Substitutions in a minibinder against a four-helix bundle copper-binding protein

The binder covered a largely helical face of the four-helix bundle copper-binding protein from Haloarcula mannanilytica, where a strip of nonpolar side chains ran between charged and polar ones. The 87-residue minibinder met this surface mainly with its first two helices. All structures and effects on binding were computed, and none has been tested by experiment.

Target sequence: MHRLSGAGCETALPIADGQPSHASYSLVGEQAVADTAMSQPLTDASHLSERERECLELCRRAVEVCEWCADECAGLDGMTECVRHCRDVTDIASLHCKLLARGSEHREAMAGLCATVCRECAEECRQHDHDHCRTCAEVLSECAEACESMVK

Starting binder sequence: GDDEDDEGDSDEILRLLAAMLERAEEDPEHGQRLLRIIAAVLELLLSPEDREEFERRARGVGEEDSHKVAADAFRKALARRRERRRS

This is the structural model for those sequences.
């Protein structure tokens, strides 16, 4: 991802190049960023529990960060395994988001699977000394924790 | 939901897992990793009969090809589920 875009993801701190030029995203807290940028109508309209809303948000971020990380890894030597893990996360987390939004009876089973792929991808990303890998590992670790809390 | 919605979501999960295993066809290590990761979901979604068939077929191949057997087993399970719904 080349820092633009814009996907409506708004943060109080820089998440990519160009953030400082968007005044609505300056130094507000993490909660305010979540309220401003994230799919508020979806999370409110679905009546998901707080735990489910957090998991949904983090799984959406996992998809985005893994697509970005895989794209940044393209053409770099020695990153094939990282790309494979990122693609697995994207596949599983995308479906998990859909099942969460639909209130599927399978959402807990998918949360367990999502947590596992996120943790394994985060561990793979930590083997590499690139900024996109560190960011991906951090997001995926948070996503995994949220998914694990659903499986309790 | 009702039974129809639940079966639709199960089919969607099985289709995704089969596609993931198929894309790993030329990479047995990756395919075996995927199988380990999805094991709990397999137990939840496959009928006892489909699981027994998968296990029987998997005994006939080495570890290097087990993900191909799994992908095919998922496709057949999906076809049997669609056939039962039509009857």
């Amino acid at each position: 991802m080349h820092r633009l875009s814009g996907a409506g993801c708004e943060t109080a701190l820089p998440i990519a190049d160009g953030q400082p030029s968007h005044a609505s995203y300056s130094l507000v807290g993490e909660q305010a960023v979540a309220d401003t940028a994230m799919s508020q109508p979806l999370t409110d309209a679905s009546h998901l529990s707080e735990r489910e809303r957090e998991c949904l948000e983090l799984c959406r971020r996992a998809v985005e960060v893994c697509e970005w990380c895989a794209d940044e890894c393209a053409g770099l030597d020695g990153m094939t395994e990282c790309v494979r893990h990122c693609r697995d996360v994207t596949d599983i987390a995308s479906l998990h988001c859909k099942l969460l939004a639909r209130g599927s009876e399978h959402r807990e089973a998918m949360a367990g699977l999502c947590a596992t792929v996120c943790r394994e991808c985060a561990e793979e990303c930590r083997q590499h000394d690139h900024d996109h890998c560190r960011t991906c590992a951090e997001v995926l670790s948070e996503c995994a924790e949220a998914c694990e809390s659903m499986v309790k | 939901g009702d039974d129809e919605d639940d079966e639709g979501d199960s089919d969607e999960i099985l289709r995704l897992l089969a596609a993931m295993l198929e894309r790993a066809e030329e990479d047995p290590e990756h395919g075996q990793r995927l199988l380990r990761i999805i094991a709990a979901v397999l137990e939840l979604l496959l009928s006892p009969e489909d699981r027994e068939e998968f296990e029987r077929r998997a005994r006939g191949v080495g570890e290097e090809d087990s993900h191909k057997v799994a992908a095919d087993a998922f496709r057949k399970a999906l076809a049997r589920r669609r056939e039962r719904r039509r009857s």

The target's strip included I92, L95, L99, M110, L113 and V117, bordered by R84, D88, D91, R102 and E120. Every substitution was made in the binder, on the running best, initially the starting design.

1. The first design combined E7R, at a loop position without steady target contact, with S10T, where serine in helix 1 hydrogen-bonded to target H106. It was predicted to bind better and became the running best. T10 kept the bond and R7 stayed free, while binder I37 lost contact with target L113. The contacts left the gain unexplained.

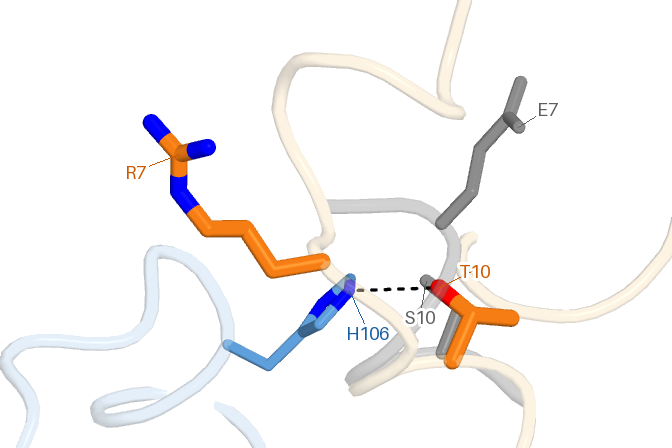
S10T and E7R near target H106, with old side chains in gray, new ones in orange and target residues in blue. These views use one predicted model apiece and draw its polar contacts as dashes; a bond that most other predictions lack is treated as absent in the text.

2. D5E changed a loop residue without a steady partner, T10Q the hydrogen-bonding partner of target H106, and I38Y a helix 2 residue resting on target L113. Predicted binding was worse. E5 grazed target R102, Q10 touched H106 without bonding, and Y38 lost steady contact. Either loss could have contributed.

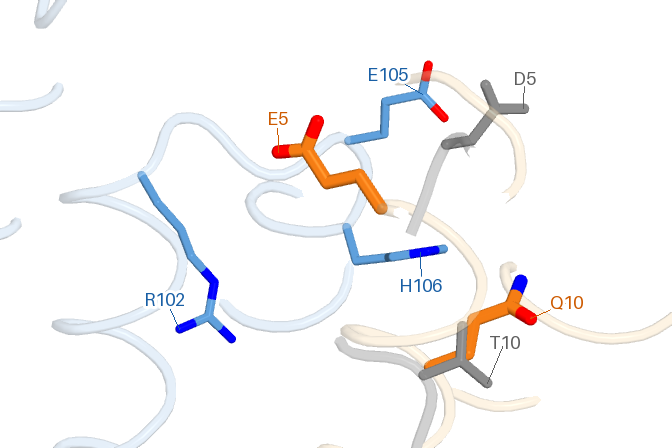
T10Q and D5E with target R102, E105 and H106.

3. E12R, R23H and D27S replaced residues that formed salt bridges with target R102, D91 and R84, respectively; E12 also touched target L95. By the model, this design was far less likely to bind. No reliable pose emerged, plausibly because complementary charges were removed and R12 brought a positive charge toward R102.

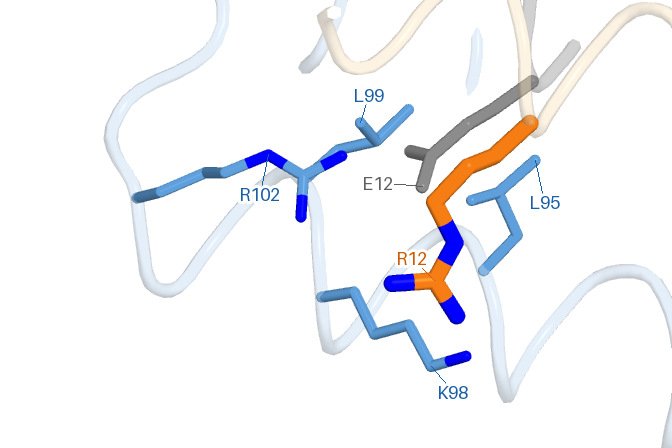
E12R, laid onto the earlier design's pose, with target L95, K98, L99 and R102.

4. In helix 2, I37L altered a residue lying against target T116, V117 and E120, and V41I one against target L113. The pair was predicted to bind worse. L37 touched target D88 and V117, and I41 added target I92. Contacts shifted elsewhere, and binder T10 lost its hydrogen bond, suggesting that the new shapes disturbed the fit.

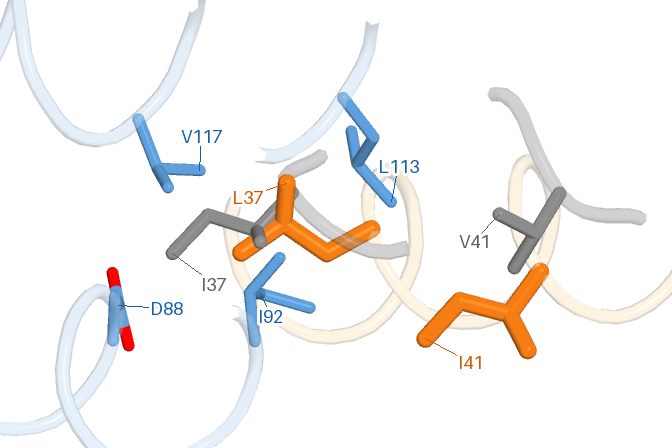
I37L and V41I, with the old binder laid onto the new pose, beside target D88, I92, L113 and V117.

5. E12D shortened the residue contacting target L95 and R102, while L34M and L44A changed helix 2 residues that grazed target D88 and A109, respectively. The model rated binding less likely. M34 settled against D88, and A44 remained marginal. D12 kept the salt bridge but lost L95, so glutamate's extra methylene may have provided useful nonpolar contact.

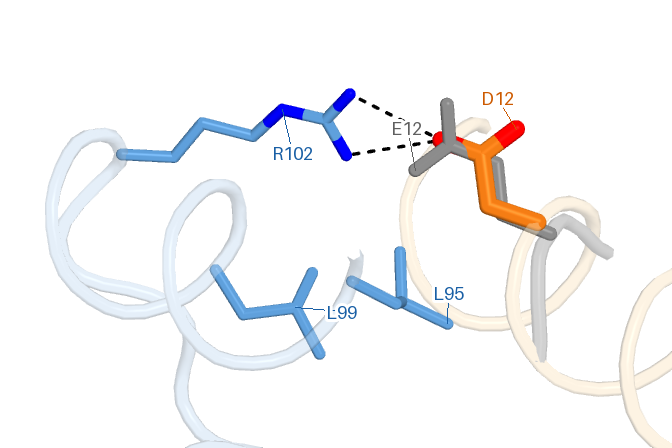
E12D with target L95, L99 and R102.

6. D27A replaced the loop aspartate that paired with target R84 and lay near target E81, and V41I again enlarged the valine on target L113. Predicted binding was far worse. I41 stayed on L113, while binder I37 lost target V117. A27 touched R84 but could not offset its charge, a plausible part of the cost.

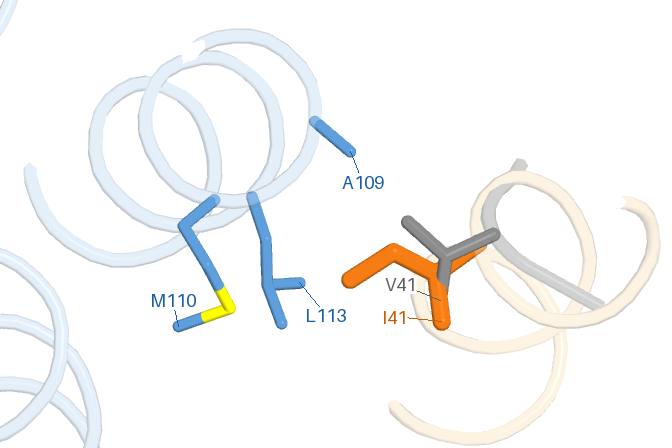
V41I with target A109, M110 and L113.

7. L16V shortened a helix 1 residue touching target D91, I92 and L95, while I38F and V41A changed residues on target L113. This design was predicted to bind better and became the running best, carrying all three forward. V16 retained only L95, F38 lay against L113, and A41 lost steady contact. Binder E12 gained a salt bridge with target K98. Smaller side chains beside a larger aromatic one may have let the helices seat better.

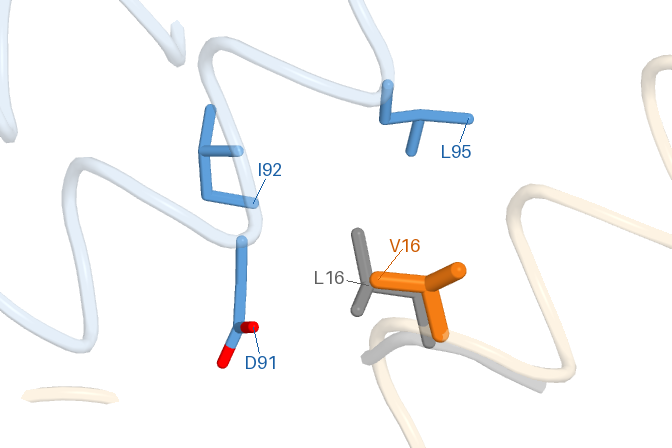
L16V with target D91, I92 and L95.

8. D5K changed a free loop residue, and D9E lengthened a helix 1 residue that touched target L99, paired with target R102 and hydrogen-bonded to target S104. By the model, binding became less likely. K5 bonded to the backbone of R102, and E9 kept L99 and S104 but lost the salt bridge. Aspartate's shorter reach may have suited this site better.

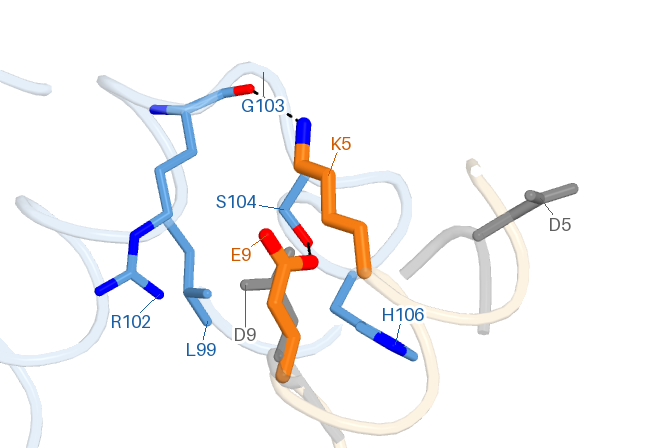
D9E and D5K with target L99, R102, G103, S104 and H106.

9. D3S and D5K in the opening loop, with H67K in helix 4, replaced residues lacking steady target contacts. The design was predicted to bind far worse. K5 again reached the backbone of target R102, while S3 and K67 stayed free. The contacts did not explain so large a decline.

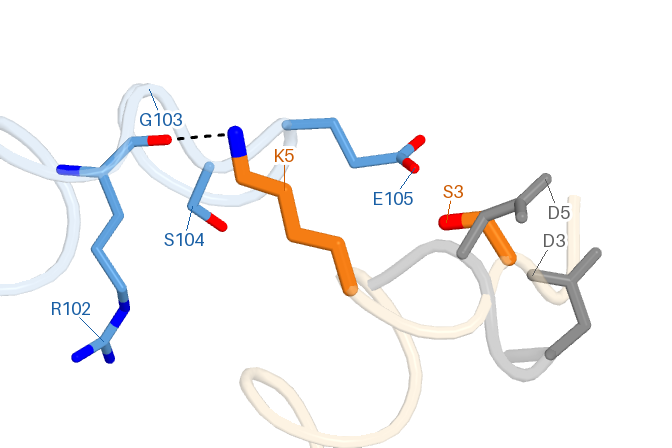
D5K and D3S with target R102, G103, S104 and E105.

10. R7D reversed the charge of a free loop residue, and F38Y added a hydroxyl to the ring on target L113. Binding was far less likely, by the model. Y38 stayed on L113, but D7 lay near the similarly charged target E105. Binder R33 and R36 lost salt bridges with target D88 and E120, respectively. Repulsion or a poorly accommodated hydroxyl could have been responsible.

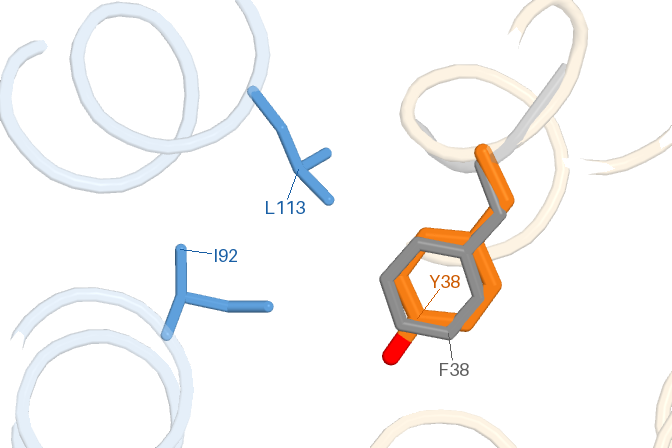
F38Y with target I92 and L113.

11. D6E and L45I changed residues that grazed target H106, and D9E revisited the partner of target L99, R102 and S104. The prediction was for worse binding. I45 met target H106 and A109, and E9 kept its salt bridge this time. However, E6 pressed against negatively charged target E105, and binder E12 lost target K98, possibly outweighing the added contact.

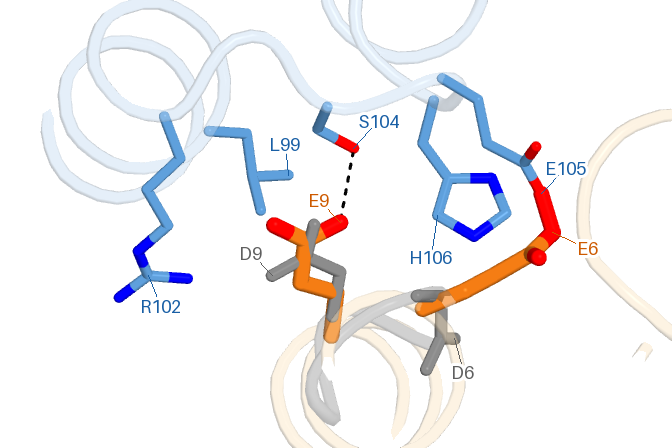
D9E and D6E with target L99, R102, S104, E105 and H106.

12. R23K exchanged the helix 1 arginine paired with target D91, and L34K replaced a leucine at the edge of target D88. The model made this design far less likely to bind. K34 formed a salt bridge with D88, but K23 scarcely reached D91. Arginine's longer reach may have mattered, as may the burial of lysine's charge at position 34.

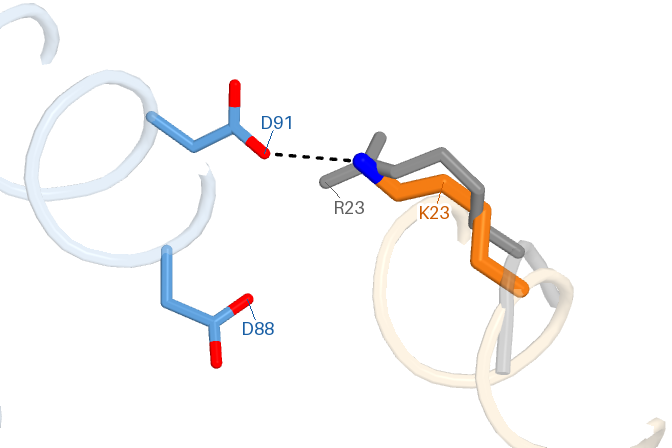
R23K with target D88 and D91.

13. I13Y enlarged the residue nestled among target L95, L99, H106 and M110. R33Q replaced the arginine bonded to target H85, D88 and E120, and F38R the ring on target L113. Predicted binding was far worse. The model found no dependable pose, so crowding at 13, lost charge at 33 and charge against leucine at 38 remained only possible causes.

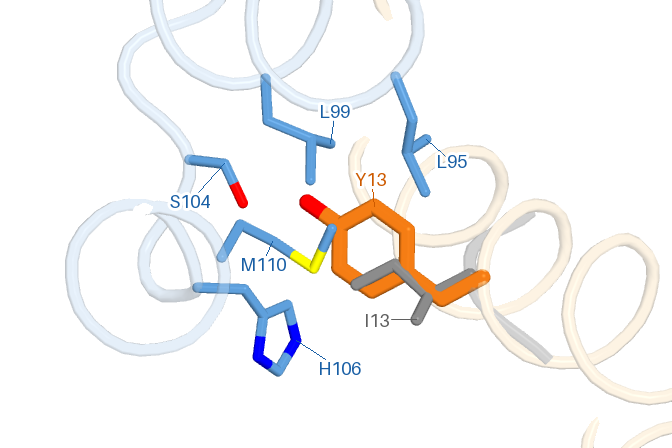
I13Y, laid onto the earlier design's pose, with target L95, L99, S104, H106 and M110.

14. M20R changed the helix 1 methionine lying across target D88, D91 and I92, and R33L the partner of target H85, D88 and E120. This pair was predicted to bind far worse. R20 paired with D88 and D91 but left I92, L33 only brushed H85 and E120, and binder R36 lost its bridge to E120. The new charge pairs apparently could not replace the original arrangement.

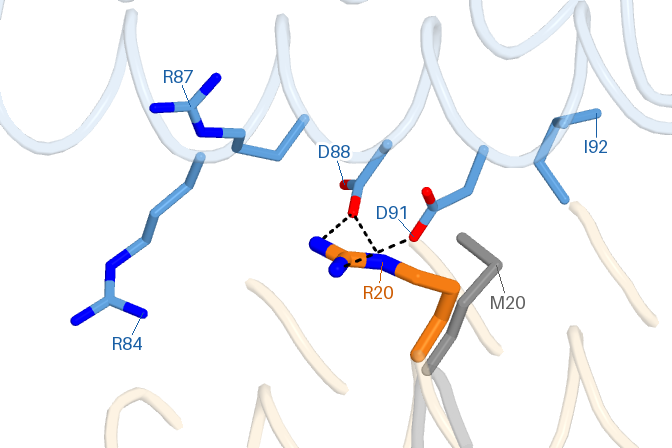
M20R with target R84, R87, D88, D91 and I92.

15. D27W, R33Q and R36H replaced residues forming salt bridges with target R84, with D88 and E120, and with E120, respectively. By the model, the design was far less likely to bind. W27 lay against R84, Q33 grazed target E81 and H85, and H36 hydrogen-bonded to E120. These largely neutral contacts were probably poor replacements for charge pairs.

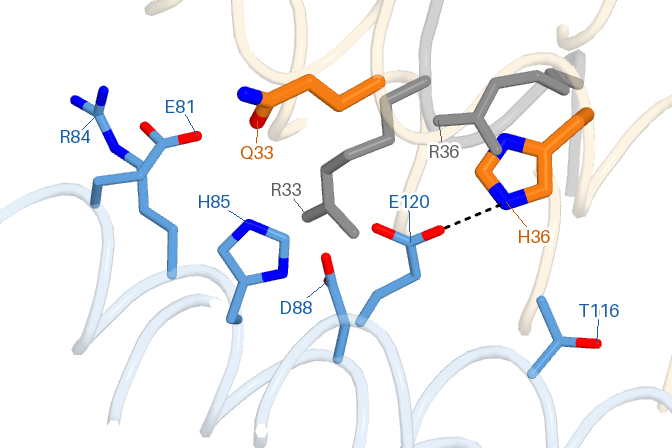
R33Q and R36H with target E81, R84, H85, D88, T116 and E120.

16. V16I enlarged the residue on target L95, and D27E lengthened the partner of target R84. Predicted binding was about the same, and the running best stood. I16 still touched L95, and E27 lay against R84 with the salt bridge intact, suggesting that both sites tolerated extra length when their chemistry was preserved.

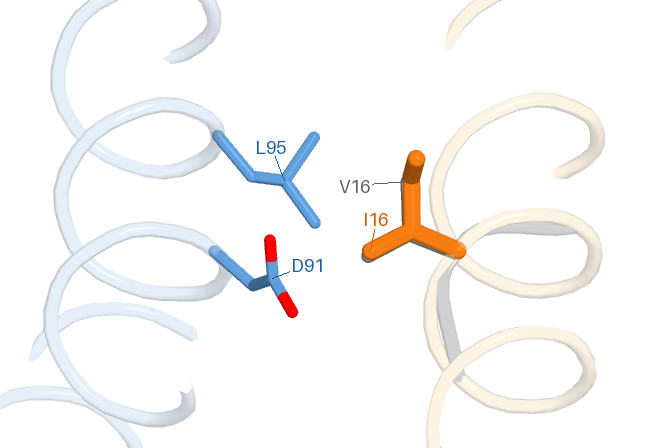
V16I with target D91 and L95.

The best overall was design 7, which carried E7R, S10T, L16V, I38F and V41A. It had a confidently modeled interface and was predicted to bind better than the starting design.

Final binder sequence: GDDEDDRGDTDEILRVLAAMLERAEEDPEHGQRLLRIFAAALELLLSPEDREEFERRARGVGEEDSHKVAADAFRKALARRRERRRS

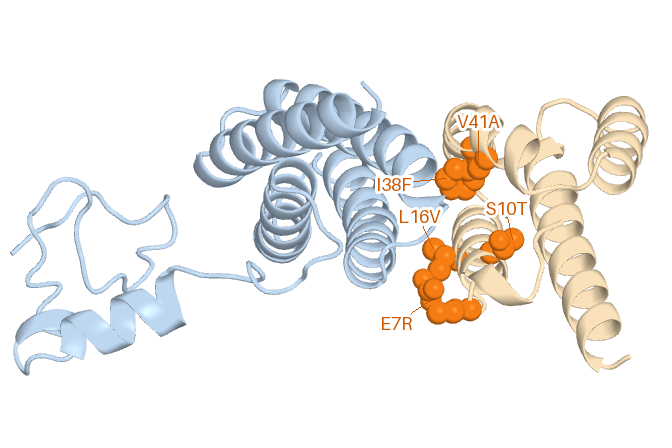
The final complex, with the target in pale blue, the binder in pale orange and side chains differing from the start as orange spheres.

No substitution was tested alone, so individual preferences remained inferences. Along the target's nonpolar strip, the predictions favored binder I13 among L95, L99 and M110, valine or isoleucine at 16 on L95, M20 on I92, I37 on V117, and F38 on L113 beside a small A41. Around it they favored complementary polar groups: binder D9 and E12 toward target R102, T10 toward H106, R23 toward D91, either acidic residue at 27 toward R84, R33 toward D88 and E120, and R36 toward E120. They disfavored designs that removed these charge pairs, added acidic side chains close to target E105, or placed lysine at binder position 5, glutamate at 9, tyrosine at 38 or isoleucine at 41.